Minibinder design against a Sebaldella [ribosomal protein bS18]-alanine N-acetyltransferase

Target sequence: MEVLISEKIKDYDNIIKIHNLYFDNKWQPNDIENMNRTENYGFIVIKKDNEIAAYLISYDTLDSIDLFEIAVDSSYHGQGMGTILLKTLSEKNRNRDIFLEVSEDNEKALLLYKKNNFKQISLRKNYYKDNKSAIIMVRKYDN

Starting binder (65 residues): MVSSSNPLEEDELEIFIRALARHGVDDPEDLLEIVAEEFDLDDPELFEFFLEVLESYGFDVSDLR

Backbone model:
Amino acid sequence: MEVLISEKIKDYDNIIKIHNLYFDNKWQPNDIENMNRTENYGFIVIKKDNEIAAYLISYDTLDSIDLFEIAVDSSYHGQGMGTILLKTLSEKNRNRDIFLEVSEDNEKALLLYKKNNFKQISLRKNYYKDNKSAIIMVRKYDN
Amino acid sequence: MVSSSNPLEEDELEIFIRALARHGVDDPEDLLEIVAEEFDLDDPELFEFFLEVLESYGFDVSDLR
Repeated sequence: MEVLISEKIKDYDNIIKIHNLYFDNKWQPNDIENMNRTENYGFIVIKKDNEIAAYLISYDTLDSIDLFEIAVDSSYHGQGMGTILLKTLSEKNRNRDIFLEVSEDNEKALLLYKKNNFKQISLRKNYYKDNKSAIIMVRKYDN
Repeated sequence: MVSSSNPLEEDELEIFIRALARHGVDDPEDLLEIVAEEFDLDDPELFEFFLEVLESYGFDVSDLR
């Protein structure tokens, strides 16, 4: 198992495949290539068996970090990969807060974030297109 | 001097407000409630800075004063 950190991702077919299985807003290669052209995006990737098993995409707002997306391929669930991704992001950004949005219905993600020092700071009603509420969470840096 | 505010704390507060606004928290009373949990707004200089930041974003803060 290998953890890779980069500002650009070339071998992104598995990222698109995983994303399109779990999210309604479907991606094409140009969506990742637009992220690669943008200096603020960051990628943390876990590779296993020569494929991308899990990924985290972040956005550096220069003031703080936004967690844009995190996903684990279903074949690799239950192996702590989400925790590895979050710990890696936190260690790379020890001096800045990390913010995220998560659907109130996503109980697995909420538990993962709470275990990794994220706390809820707001609930925004009718945030998503389907009128579901979003929970805003922050991981405050220690210093 | 009257001001005892910590410039690093003021920077951190403004960064926190910008992040909240970026994530859709756009009501001054909600901002006050959330920020007060993370920053000591009993400090009158920091509270005034909070109001100034909100005003700079175009919020009406008259009800918070």

This page describes structures and binding outcomes predicted by computation, none of which came from an assay.

The site combined strand residues of the target (D66, F99, E101, K119, I121, S122, R124, I136, V138) with loop residues (T61, D63, S64, D97, K140, Y141, N143). It offered a hydrophobic patch around F99 and I121, bordered by acidic and basic side chains.

The starting binder engaged it mostly through helix 1. Binder F16 and A19 rested against target F99, L20 against I121, and I15 against D63. Binder R18 and R22 formed salt bridges with D63 and D66 respectively, while H23 hydrogen-bonded to D66 and E101, and E12 to Y141. From helix 2, binder E38 paired with target K119. All mutations below were in the binder, and each candidate was built on and compared with the baseline, the best design up to that point.

Candidate 1. If given R18Q, the binder was predicted to bind the target worse. In helix 1, R18 had formed a salt bridge with target D63, which neutral glutamine cannot do. The variant had no reliable docked structure, however, so it was unclear whether the lost charge was responsible. The starting design remained the baseline.

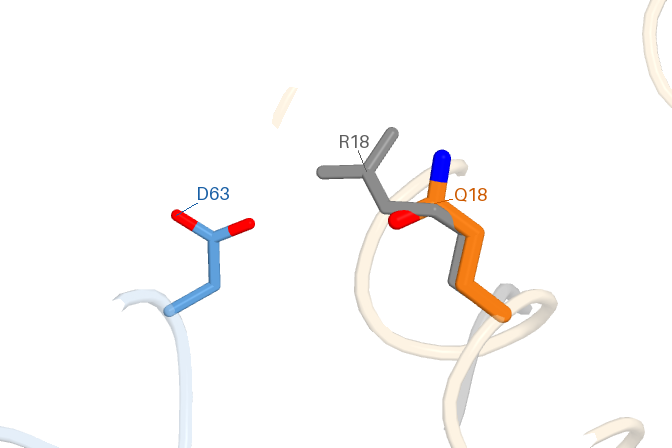
R18Q beside target D63, with the old side chain in gray, the new one in orange and target residues in blue. Throughout, dashed lines are the polar contacts of just the one model drawn; the text goes by what most predictions agree on, which may be fewer bonds.

Candidate 2. After E12L, A19T, V25D and D26Y, the binder was predicted to bind more loosely, and it could not be placed on the target with confidence. In helix 1, leucine could not keep E12's hydrogen bond to target Y141, and threonine added a branched side chain where A19 had met F99. Loop residues V25 and D26 had only grazed target R124, with V25 also brushing S122. Crowding at position 19 was one possible cause, but no mutation was tested alone and none was kept.

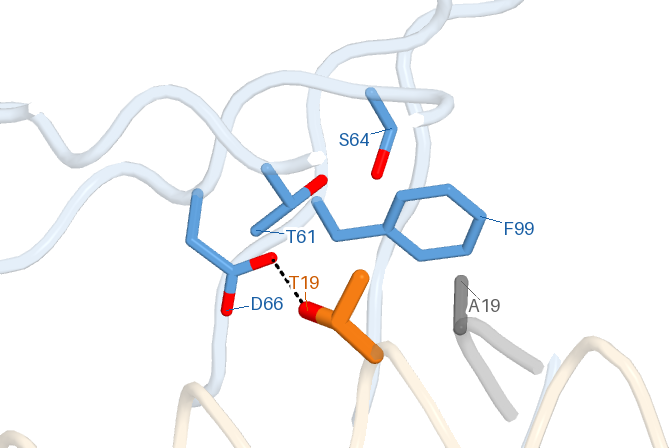
A19T with target T61, S64, D66 and F99.

Candidate 3. Once D30E was introduced, the modelled interaction strengthened. D30, in helix 2, had made no lasting contact with the target, whereas E30 hydrogen-bonded to target S122 and formed a salt bridge with R124. The charge was unchanged, so the extra methylene probably brought the carboxylate within reach of both partners. This became the baseline.

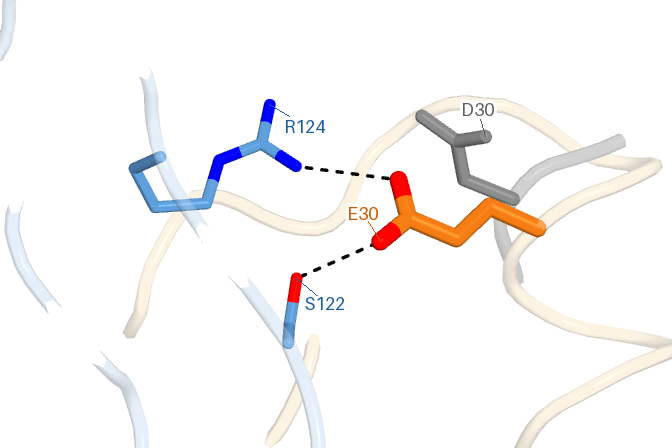
D30E with target S122 and R124.

Candidate 4. With I15N, V25I and E38F, the binder was expected to bind better. In helix 2, F38 gave up the glutamate's salt bridge with target K119 and lay across K119, I121, V138 and K140. Such a surface suits an aromatic ring, since lysine stems are hydrophobic too. N15 stayed against target D63, and I25 settled onto S122. Elsewhere, binder L20 shifted from I121 to F99, R18 fitted closer to D63, and R22 gained a hydrogen bond to T61. The ring was a plausible contributor, though its share was not isolated. All three mutations were carried forward.

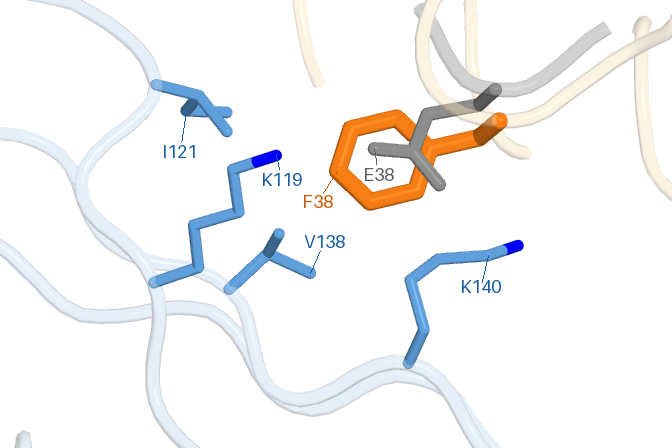
E38F with target K119, I121, V138 and K140.

Candidate 5. After F38M, the binder was predicted to bind less tightly. Methionine still touched target K140 but lost the ring's contacts with K119, I121 and V138. Hydrophobicity alone seemed insufficient here, as a narrow, flexible chain covered less of the patch than a broad, flat one. The baseline kept F38.

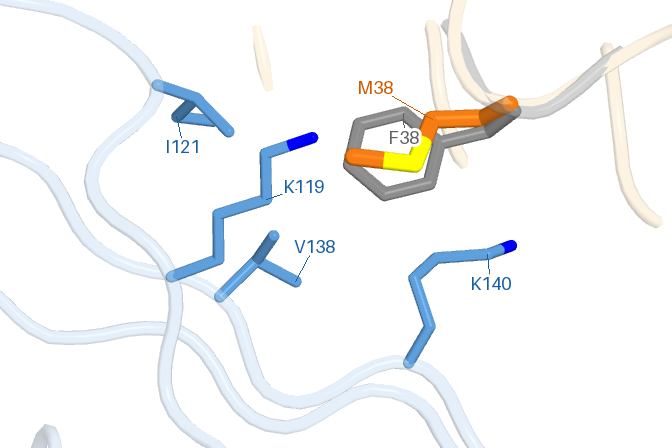
F38M with target K119, I121, V138 and K140.

Candidate 6. Once F16L was introduced, the predicted interaction weakened sharply. F16, in helix 1, had nestled against target F99 and K140, while leucine only skimmed F99. Binder L20 also lost contact with F99, and F38 with V138. The phenylalanine therefore appeared both to fill its own space and to help seat its neighbours, and it was retained.

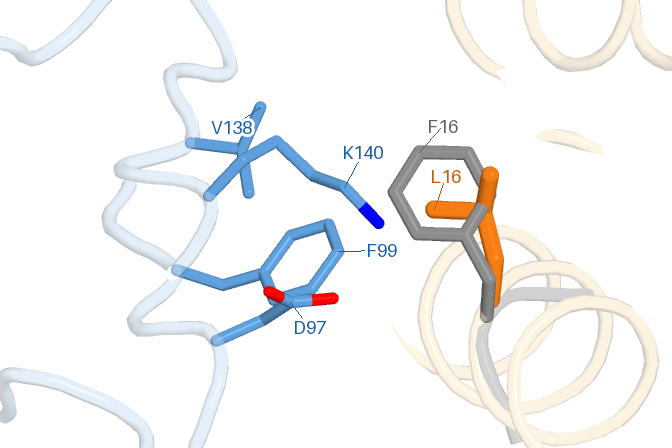
F16L with target D97, F99, V138 and K140.

Candidate 7. If given N15A, H23N, I34L and F38K, the binder was predicted to bind far worse. No dependable complex emerged, so only the former contacts could guide interpretation. N15 had touched target D63, and I34 had rested on I121. H23 had hydrogen-bonded to D66 and E101 while lying against F99 and I136, a dual role that the smaller asparagine might not fill. K38 replaced the ring with a positive charge near target K119 and K140. Any of these could have contributed, and all four were dropped.

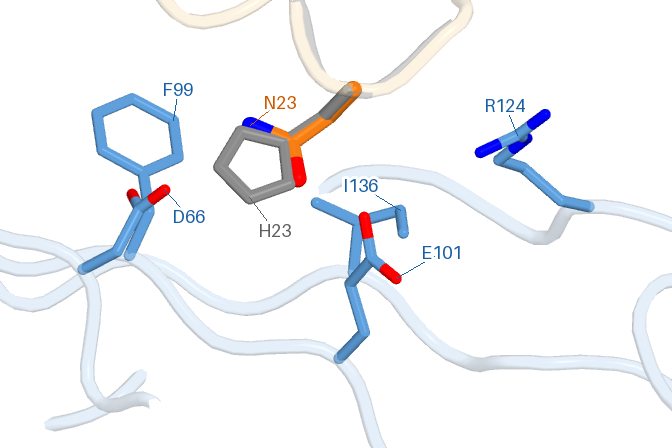
H23N, with the variant laid onto the earlier design's pose, near target D66, F99, E101, R124 and I136.

Candidate 8. After E12S and A19G, the binder was expected to bind tighter. Both mutations shrank helix 1 side chains. S12 hydrogen-bonded to target K140, where E12 had bonded to Y141, and it still lay against Y141. G19 only brushed S64 and F99, giving up some of alanine's contact. Binder F16 now reached target V138, which F38 left, and binder F39 met K140. The smaller residues may have let the helix settle differently, although their effects were not separated. Both entered the baseline.

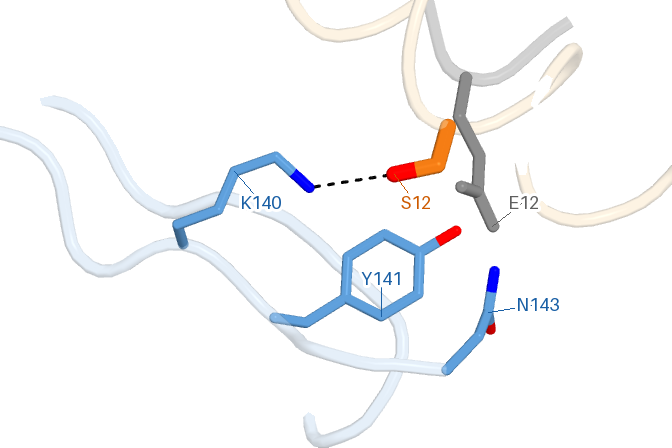
E12S with target K140, Y141 and N143.

Candidate 9. Once E9A and H23F were introduced, the computed interaction weakened. Position 9, in helix 1, lost only a glancing contact with target N143. F23 fitted against D66, F99, L100, E101 and I136, and binder F38 regained V138, but histidine's hydrogen bonds to D66 and E101 were gone. Setting a nonpolar ring against these carboxylates probably cost more than the added packing returned, though E9A could not be excluded as a cause. Neither mutation was kept.

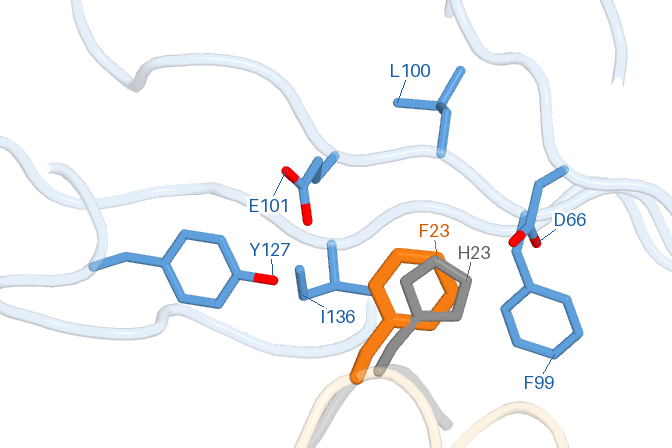
H23F with target D66, F99, L100, E101, Y127 and I136.

Candidate 10. With R18Y, E30S and F38Q, the binder was expected to bind much worse. Y18 touched target D63 without forming a salt bridge. S30 lost the hydrogen bond to S122, presumably being too short, and Q38 held onto K140 but not K119 or I121. Binder S12 also lost its hydrogen bond to K140, and E37 its salt bridge with K119. With both helices affected, the decline could not be assigned to one mutation. The baseline stood.

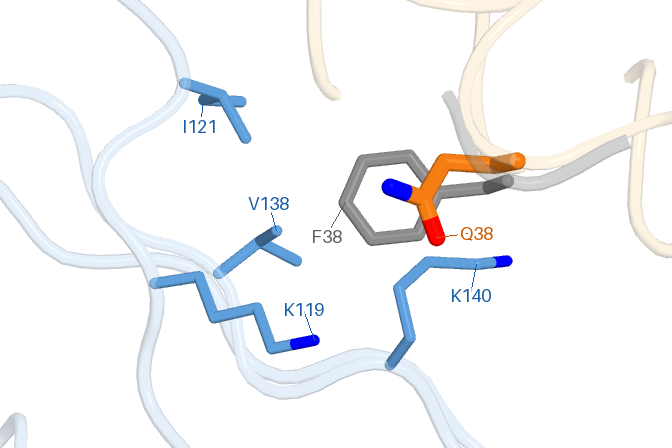
F38Q with target K119, I121, V138 and K140.

Candidate 11. After L8E, D11E, R18A and L32Y, the binder was predicted to bind more tightly. A18 remained against target D63 but gave up the salt bridge, so that bridge was evidently dispensable in this design. Positions 8 and 11 in helix 1 and position 32 in helix 2 had no persistent target contact before or after. The contacts did not explain the gain. All four mutations were carried forward.

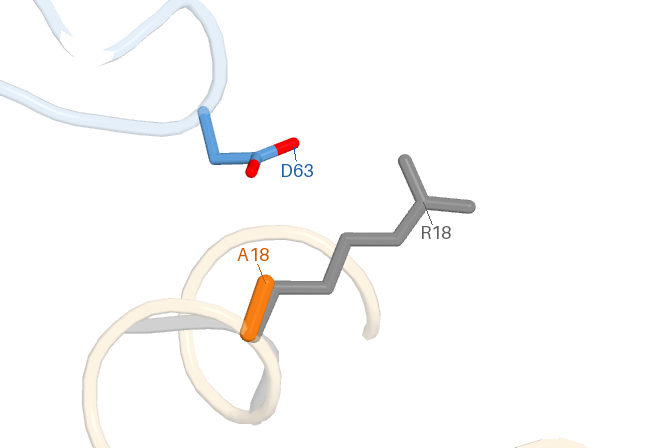
R18A beside target D63.

Candidate 12. Once F16W and L20N were introduced, the predicted interaction weakened greatly, and no trustworthy binding arrangement was found. F16 had sat against target F99, V138 and K140, with L20 also on F99. Tryptophan may have been too large for that space, or asparagine too polar for the hydrophobic patch. Both mutations were discarded.

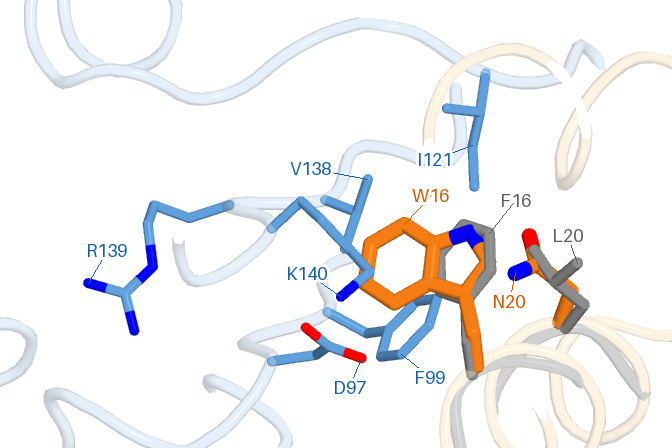
F16W and L20N, with the variant laid onto the earlier design's pose, near target D97, F99, I121, V138, R139 and K140.

Candidate 13. If given V2S and E45G, the binder was predicted to bind about as well as the baseline. Position 2, in the N-terminal loop, and position 45, in helix 3, made no sustained target contact in either form, which was consistent with the lack of effect. Neither mutation was adopted.

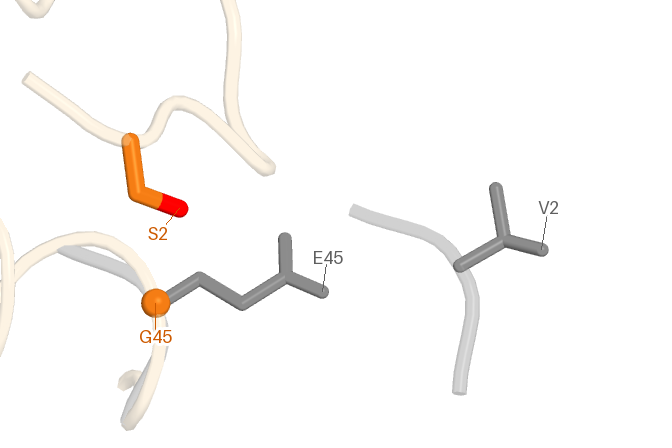
V2S and E45G, with the old binder laid onto the new pose and no target residue close enough to draw.

Candidate 14. After Y57K, the binder was expected to bind much as before. This helix 3 position lay away from the target, so exchanging a ring for a positive charge neither made nor broke an interface contact. The baseline kept Y57.

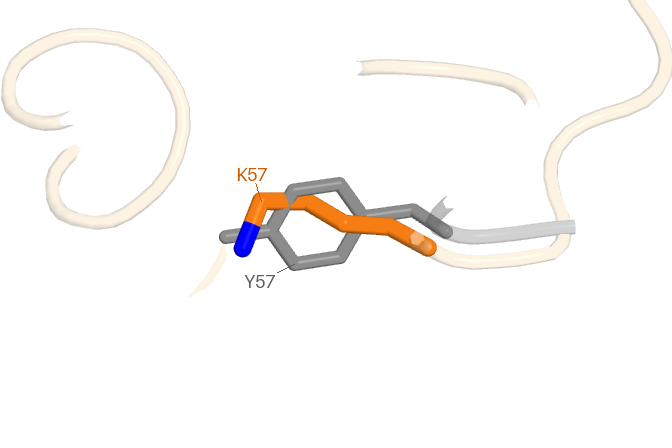
Y57K, with no target residue close enough to draw.

Candidate 15. Once R22K and E37Q were introduced, the modelled interaction persisted essentially unaltered. K22 kept arginine's contact with target T61 and its salt bridge with D63, but lost the hydrogen bonds to T61 and S64 and the bridge to D66. In helix 2, Q37 replaced a salt bridge to K119 with a hydrogen bond. Both positions kept a polar partner, which may explain the tolerance. The baseline was unchanged.

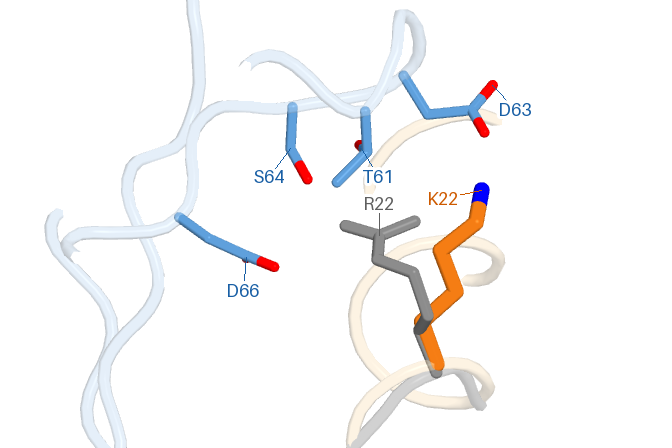
R22K with target T61, D63, S64 and D66.

Candidate 16. With G19A, E30S and F38P, the binder was expected to bind far worse. A19 regained contact with target F99, but S30 lost both S122 and R124, and P38 touched K140 without reaching I121. Proline also lacks the backbone NH that helical hydrogen bonding requires and may have distorted the end of helix 2. Binder S12 and F39 lost their respective hydrogen bond and contact with K140, and F16 left V138. The individual costs were unresolved, and none of the mutations was kept.

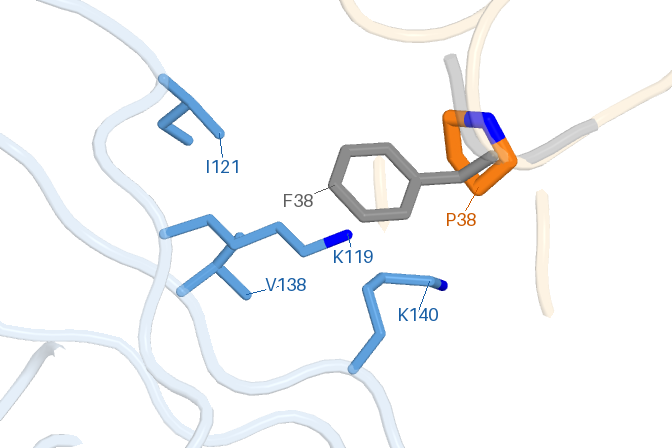
F38P with target K119, I121, V138 and K140.

Candidate 11 was the best design overall. It carried L8E, D11E, E12S, I15N, R18A, A19G, V25I, D30E, L32Y and E38F, had a confidently modelled interface, and was predicted to bind far better than the starting design.

Final sequence: MVSSSNPEEEESLENFIAGLARHGIDDPEELYEIVAEFFDLDDPELFEFFLEVLESYGFDVSDLR

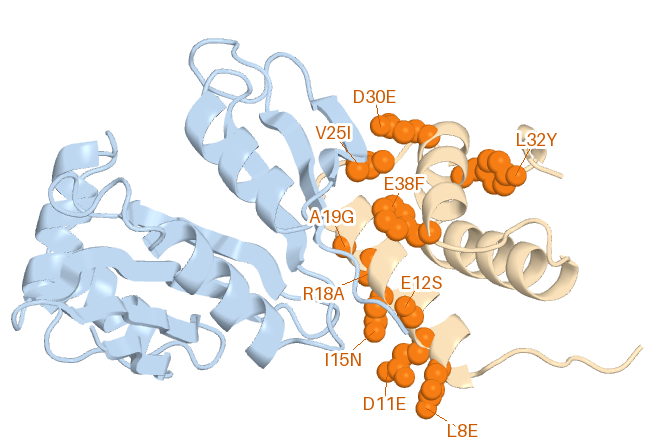
The final complex, with the target in pale blue, the binder in pale orange and side chains that differ from the start as orange spheres.

The predictions favored a binder that covered the target's F99, I121, V138 and K140 surface with phenylalanines at positions 16 and 38, supported by L20, I34 and F39. Leucine at 16 and methionine at 38 each fell short as single mutations. Tryptophan at 16, asparagine at 20, and lysine, glutamine or proline at 38 appeared only in combinations, all predicted to be much worse.

Around that core, the predictions favored histidine at 23 to hydrogen-bond with target D66 and E101, and glutamate at 30 to reach S122 and R124. Designs with a shorter residue at 30, or without H23, fared worse. Small residues at 12 and 19 were favored as a pair. Position 22 accepted arginine or lysine beside target D63, and position 37 accepted glutamate or glutamine beside K119, while position 18 needed no charge in the final design. The tested mutations at 2, 45 and 57, away from the interface, offered no predicted benefit.